# Side-chain changes in a minibinder for an Actinoplanes PilZ domain-containing protein

The target was a PilZ domain-containing protein from Actinoplanes.

Target sequence: MMRPDRDGYAEKDPTAMAKTAEEPQPWTVPTASVSLGGGPARTCRVSRESDGTLRLDLTGFAMIGVDVTLLWTQNGAGFSIEGTVVPPPADGVPGVYMRVDTNVGAVDRRRFRRVSVQVPVVLILPSGQMFPGLAIDLSLGGARVIVDLDVDDLGEDALLDMVDGLAPGQSVTLEMLLPDGPADLTCHVRGSDELGDVRLVFVDVAAEVRARLDAFQKTQ

Starting binder sequence: MSDKEKREKYLKQLKSLNKQLDKAEKEKGVKGRKKSDIKSRALRGVLTFLNDAEENVKNGELDQAGLNVMLAKWMLEKYIEREKQKKQQ

The predicted pose of the binder on its target:
Amino acid sequence: MMRPDRDGYAEKDPTAMAKTAEEPQPWTVPTASVSLGGGPARTCRVSRESDGTLRLDLTGFAMIGVDVTLLWTQNGAGFSIEGTVVPPPADGVPGVYMRVDTNVGAVDRRRFRRVSVQVPVVLILPSGQMFPGLAIDLSLGGARVIVDLDVDDLGEDALLDMVDGLAPGQSVTLEMLLPDGPADLTCHVRGSDELGDVRLVFVDVAAEVRARLDAFQKTQ
Amino acid sequence: MSDKEKREKYLKQLKSLNKQLDKAEKEKGVKGRKKSDIKSRALRGVLTFLNDAEENVKNGELDQAGLNVMLAKWMLEKYIEREKQKKQQ
């Protein structure tokens, strides 16, 4: 119903053809690895929409506003794009749609290499509730932690605060005791379960802390 | 500090931490020291680090012993802190 403005068409010269296949773009390779809200990696085909959003050929639901990380290999090198889930178009092909929030970045394979560890942690929720436990998998971009939920002694309000604070997308603090001392990391929750298995994505990791994590990972 | 002094220090700390762990396990309703009997992830972690430190001392690996004592102590302190937090809720 809305076809009001032609001025944009005349003054913008959209390329009749897409960019060349040599550019590192996720729609130019057969598949990419995708993580939604820090969840488990899934493989999908990526298509570019005319408005610049990306369609991910995935089944299932993704919440609007959830962070998306795409990873792919092209010409032997790893690349990533980060973005945000957006509403699908009304008449569009089924899939998960994302806005691109970053330029394509070269990816150090070690960021996504998971290392089995046993690192003491405390998970601290927005409410201030703390849950001690262990990090059991660690990468430069995230961690899987197993914490004590121990709900038997919690009142109803504290239980609700816990459930809310562990919801996907929530911002939490992870305190880790590395051999060179404690490190505090701001994280987003990828997901959690009732057994205290919590998957986290690190946010805005300071260069100093990243170097400490890299050094620790190399000793494992 | 000499290796003898480190060994004596860590053995004293291990004795103290094992007593604190026993108290925490009793308050949690756990009897015995088998890992399978301990449901708390934090307390199982403390036990693991204490056992590793004891083995390190036995083998003369005193730097590693010191690290494992530090990890056990930190984790146990955080567990106790959480238990206090729960009593206030």

All structures and binding effects described here were predicted by computation, and none was measured.

## Leucine in place of Trp74

Trp74, in the binder's third helix, lay against the target's Pro120, Val121, Val122, Glu175 and Leu177. Leucine in its place seemed to diminish predicted affinity greatly relative to the starting design, which remained the incumbent, or best design so far. No reliable binding pose emerged. Leucine was probably too small to cover the strand surface spanned by the indole ring.

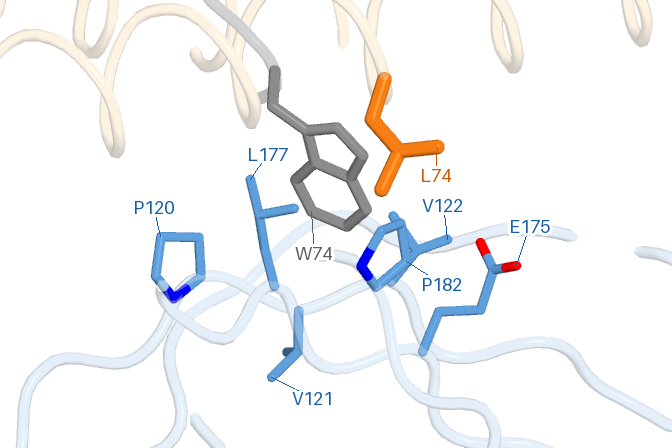
Leucine (orange) in place of Trp74 (gray), with target residues including Pro120, Val122 and Leu177 in blue. In every panel, a dashed line is a polar contact in that particular model; some don't hold up in repeat predictions, and the text doesn't count them.

## Asparagine in place of Glu81

The binder's Glu81, further along that helix, rested on target Met130. With asparagine there, the variant was predicted to bind far more weakly than the incumbent. It could not be placed on the target with confidence, and the single original contact did not explain so large an effect.

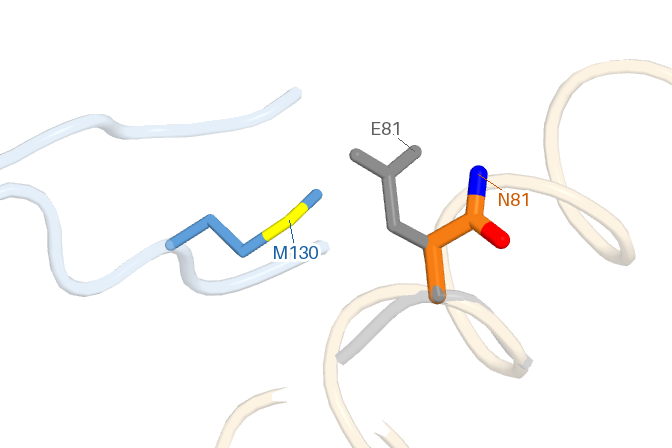
Asparagine in place of Glu81 beside target Met130, overlaid on the earlier design's pose.

## Leucine in place of Met70 and asparagine in place of Trp74

Binder Met70 touched the target's Leu177 and Pro179, one helical turn from the broad contact made by Trp74. The variant carrying both changes was expected to bind much less tightly than the incumbent. Its position on the target was uncertain. Exchanging a large aromatic ring for a small amide was a plausible cause, although the change at position 70 was not tested alone.

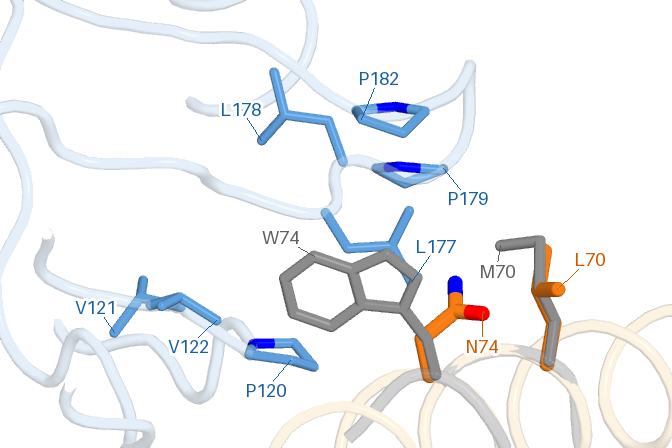
Leucine in place of Met70 and asparagine in place of Trp74, overlaid on the earlier pose near target Pro120, Val122, Leu177 and Pro179.

## Tyrosine in place of Trp74 and asparagine in place of Gln85

While Trp74 covered the patch around target Val122, binder Gln85 hydrogen-bonded to the target backbone at Gly128 and Met130 and leaned on Gln129. The doubly changed form gripped the target far less tightly in the prediction. No dependable pose was found. Keeping an aromatic ring and an amide was not enough, perhaps because of their reduced size, but the two effects could not be separated.

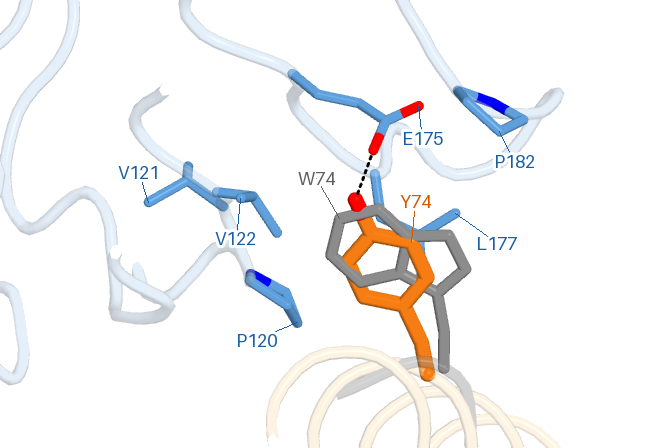
Tyrosine in place of Trp74, with target Pro120, Val122, Glu175 and Leu177.

## Phenylalanine in place of Lys78

Lys78, in the binder's third helix, lay across the target's Val122 and Met130 and formed a salt bridge with its Glu175. Phenylalanine here appeared to lower computed affinity sharply. The complex could not be modelled confidently. Lysine offers both a flexible hydrocarbon stem and a charged tip, a combination that a rigid, neutral ring probably could not replace.

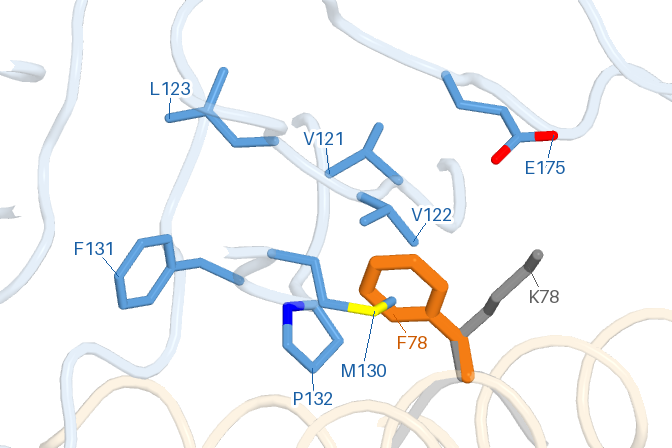
Phenylalanine in place of Lys78, overlaid on the earlier pose near target Val122, Met130 and Glu175.

## Methionine in place of Lys28 and tyrosine in place of Phe49

Lys28, in the binder's first helix, made a salt bridge with target Asp150, and Phe49, in the second, touched target Pro120 and Leu134. Against the incumbent, this variant was predicted to bind much more weakly. It yielded no trustworthy pose. The lost charge, the added hydroxyl or both could have been responsible.

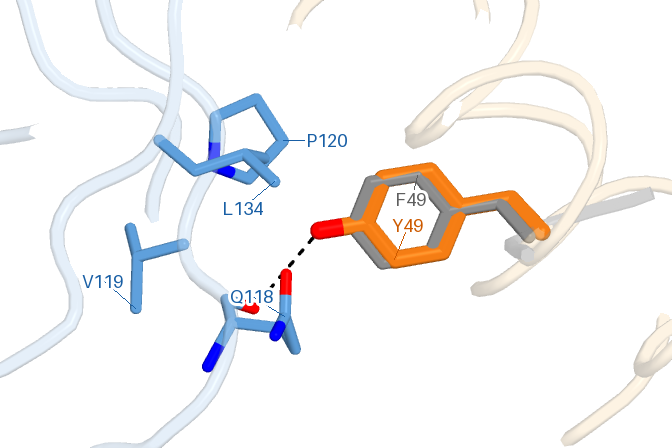
Tyrosine in place of Phe49, with target Gln118, Pro120 and Leu134.

## Leucine in place of Lys78

Leucine replaced the binder lysine that touched target Val122 and Met130 and paired with Glu175. This variant was computed to bind far less tightly than the incumbent. Again the pose was unresolved. Since an aliphatic and an aromatic replacement fared alike, the missing salt bridge was a likelier explanation than ring bulk alone.

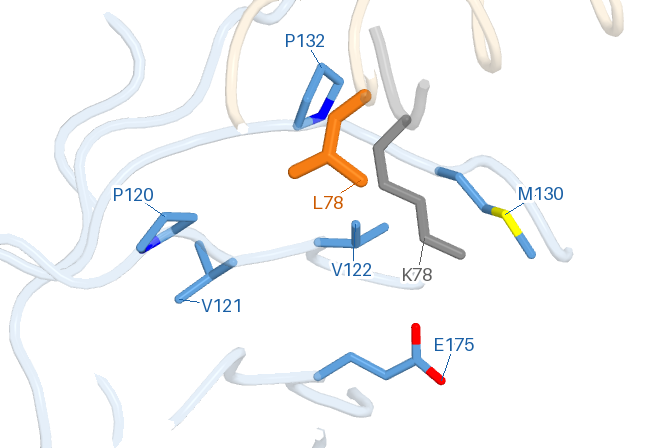
Leucine in place of Lys78, with target Val122, Met130 and Glu175.

## Valine in place of Leu71 and serine in place of Gln85

In the binder's third helix, Leu71 touched target Pro120 and Leu177, while Gln85 engaged the target strand from Gly128 to Met130. The form with both side chains shortened had a much looser predicted grip.

Val71 kept both partners, but Ser85 made no lasting contact. Binder Arg41 and Ala42 lost their backbone hydrogen bonds to target Asp148, and binder Met70 left target Leu177. Binder Arg82 now bonded to Asp148, and Arg41 to the backbone of target Leu195. This suggested a shift in how the binder sat, attributable to neither change alone.

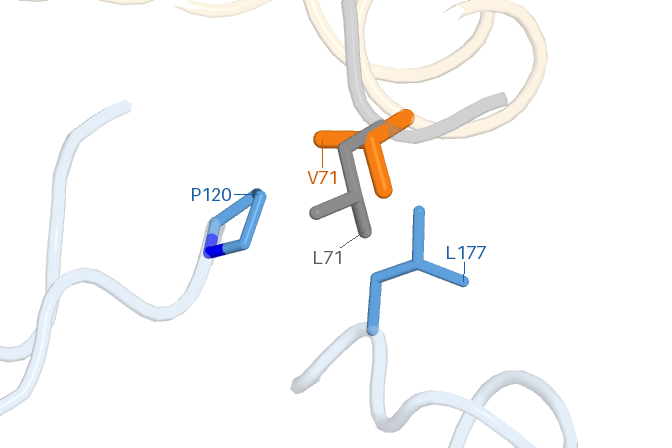
Valine in place of Leu71, with target Pro120 and Leu177.

## Tyrosine in place of Lys86

Lys86, near the end of the binder's third helix, formed a salt bridge with target Asp150. Tyrosine in its place seemed to diminish predicted affinity.

The ring rested on target Leu154 instead. Binder Arg41 and Ala42 again lost their backbone bonds to target Asp148, and Arg41 reached the backbone of target Leu195. Binder Arg82 traded its hydrogen bond to target Met130 for a hydrogen bond and salt bridge with Asp148. A positive charge probably suited this acidic loop better than a ring.

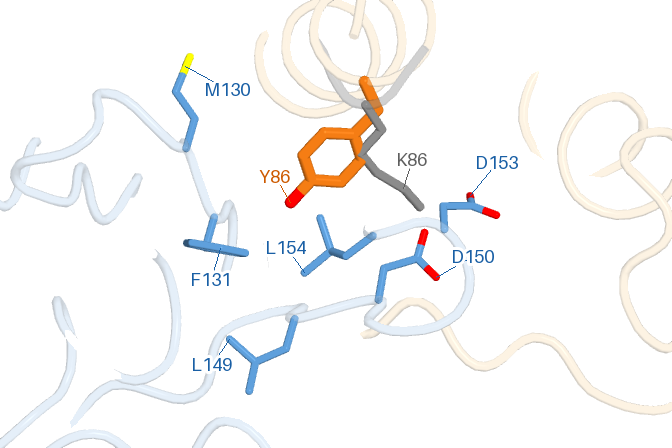
Tyrosine in place of Lys86, with target Asp150, Asp153 and Leu154.

## Arginine in place of Ala42 and isoleucine in place of Gln85

Ala42, in the binder's second helix, sat against target Pro132 and bonded through its backbone to target Asp148. Binder Gln85 lay along target Gly128 to Met130. Compared with the incumbent, the variant was expected to bind far more weakly. No convincing pose emerged. Arginine may have crowded a space suited to a methyl group, though isoleucine could also have contributed.

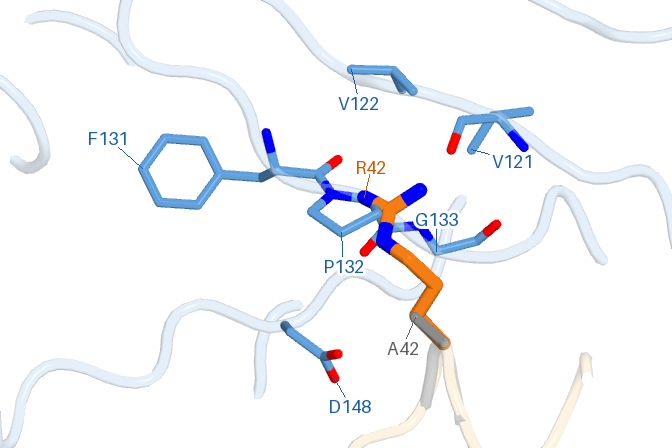
Arginine in place of Ala42, overlaid on the earlier pose near target Phe131, Pro132 and Asp148.

## Asparagine in place of Leu71

Binder Leu71, which touched target Pro120 and Leu177, was next changed alone. The asparagine variant was predicted to bind more tightly than the incumbent and succeeded it, so later variants carried Asn71.

Asn71 touched only Pro120, and binder Gln89 lost its contact with target Ala158. These losses did not explain the gain. One possibility was that the position was partly exposed to water and accommodated a polar amide well.

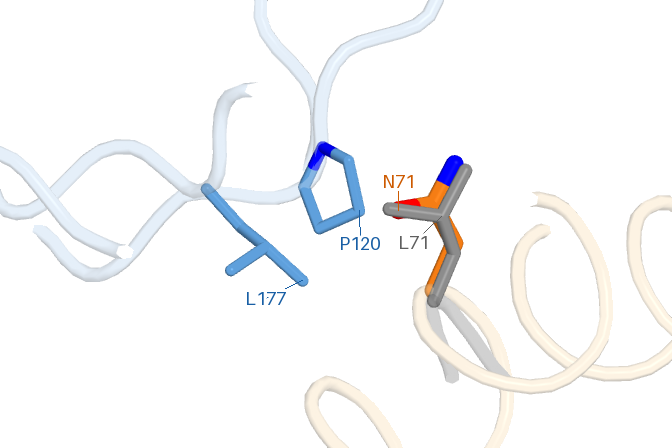
Asparagine in place of Leu71, with target Pro120 and Leu177.

## Aspartate in place of Glu81

In the new incumbent, Glu81 still rested on target Met130. The aspartate form was modelled as gripping the target about as tightly, and was not retained. The shorter Asp81 only grazed Met130, while binder Gln85 gained contact with that methionine, possibly in compensation.

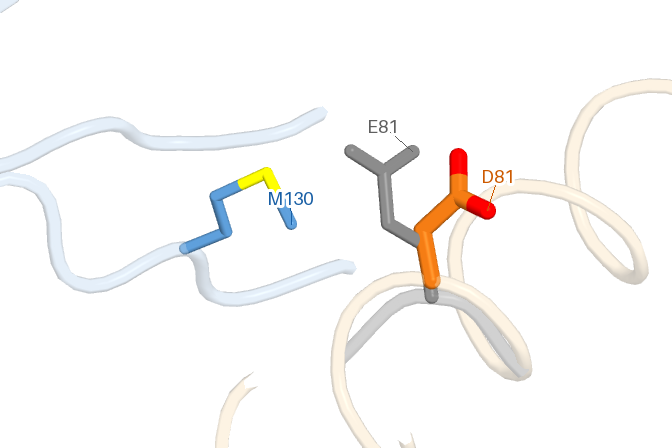
Aspartate in place of Glu81, beside target Met130.

## Asparagine in place of Arg41 and tryptophan in place of Glu81

Arg41, in the incumbent's second helix, touched target Ile146, bonded through its own backbone to target Asp148 and hydrogen-bonded to the backbone of target Leu195. Binder Glu81 lay on target Met130. Together, the changes seemed to leave predicted affinity intact, and the incumbent stayed.

Asn41 lost only the Leu195 bond, and Trp81 kept the Met130 contact. Neither original charge appeared essential in this setting, unless opposing effects had cancelled.

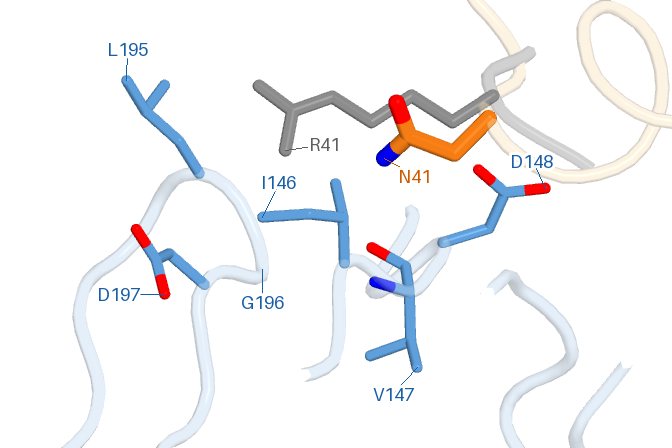
Asparagine in place of Arg41, with target Ile146, Asp148 and Leu195.

## Leucine in place of Glu25 and valine in place of Arg41

Glu25, in the binder's first helix, had no persistent target contact, whereas Arg41 met the target's Ile146, Asp148 and Leu195. Set against the incumbent, this variant was predicted to bind tighter, and both changes were carried forward with Asn71.

Val41 gave up Leu195, kept Ile146 and the backbone bond to Asp148, and added target Leu134. Binder Gln89 regained target Ala158. Valine plausibly suited its two aliphatic neighbours. Leu25 remained off the interface but might have influenced the binder's fold, so the credit belonged to the pair.

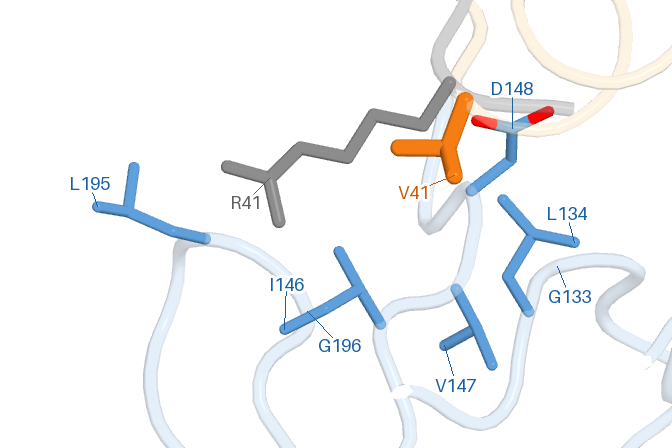
Valine in place of Arg41, with target Leu134, Ile146 and Asp148.

## Serine in place of Thr48 and asparagine in place of Phe49

In the incumbent's second helix, Thr48 brushed target Gln118, and Phe49 lay against target Gln118, Pro120 and Leu134. The variant was computed to bind about as tightly as the incumbent and was set aside.

Neither new residue held a steady contact. Binder Lys28 switched its salt bridge from target Asp150 to Asp153, which also came near the like-charged binder Glu83. Binder Arg82 exchanged a hydrogen bond to target Leu149 for one to Gln129, and binder Met75 left target Gly133. The phenyl ring appeared dispensable, perhaps because the interface adjusted around its absence.

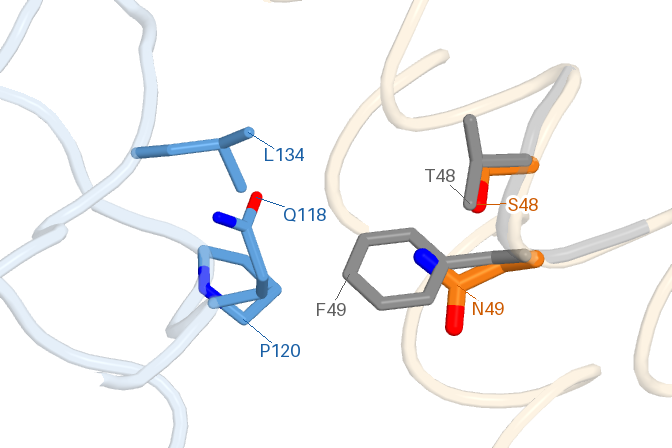
Serine in place of Thr48 and asparagine in place of Phe49, with target Gln118, Pro120 and Leu134.

## Phenylalanine in place of Gln85

Binder Gln85 still hydrogen-bonded to the target backbone at Gly128 and Met130 and touched Gln129. The phenylalanine form had much the same predicted grip, leaving the incumbent in place. Its ring lay on target Gly128 and Gln129, while binder Lys86 lost a contact with target Leu154. Packing along the strand may have offset the missing hydrogen bonds.

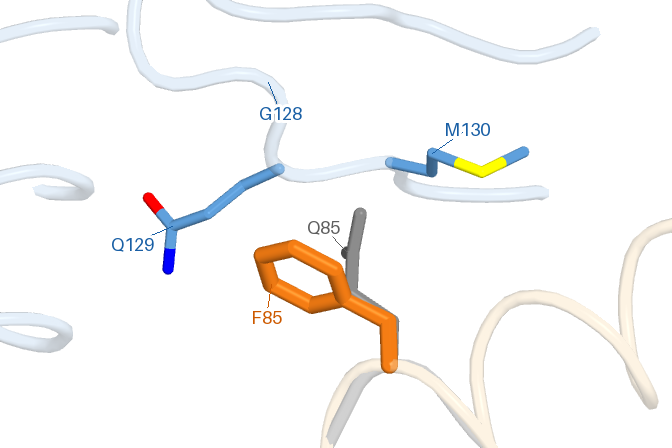
Phenylalanine in place of Gln85, with target Gly128, Gln129 and Met130.

## The resulting design

The best design carried leucine in place of Glu25, valine in place of Arg41 and asparagine in place of Leu71. It was predicted to bind far better than the starting design, with a confidently modelled interface.

Final binder sequence: MSDKEKREKYLKQLKSLNKQLDKALKEKGVKGRKKSDIKSVALRGVLTFLNDAEENVKNGELDQAGLNVMNAKWMLEKYIEREKQKKQQ

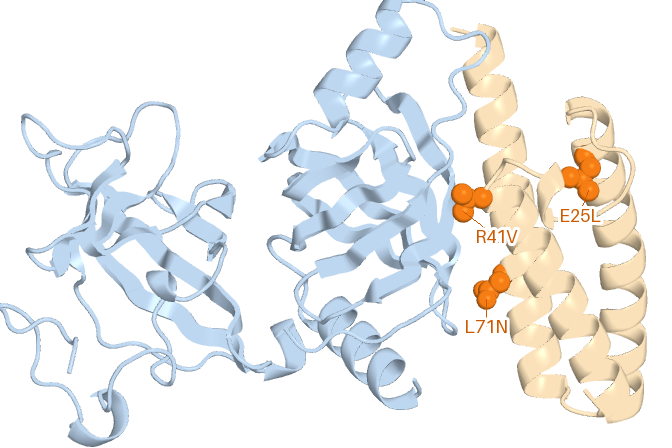
The final complex, with the target pale blue, the binder pale orange and the changed side chains Leu25, Val41 and Asn71 as orange spheres.

## What the target asked of a binder

The predictions favored an interface built on the binder's third helix: tryptophan at 74 to cover the target strands around Pro120, Val122 and Leu177, lysine at 78 to pair with target Glu175, and lysine at 86 facing target Asp150. Binder Met75 and Arg82 also made broad contacts but were never varied.

Asparagine was preferred to leucine at binder position 71. Valine at 41, beside target Leu134 and Ile146, was favored in company with leucine at 25. Positions 48, 49, 81 and 85 tolerated some replacements in the later incumbents without predicted gain.

The predictions argued against hydrophobic replacements for Lys78, tyrosine at 86, asparagine at 81 and, less certainly, bulk at 42. They also argued against shrinking Trp74, since every variant that did so was expected to bind far more weakly.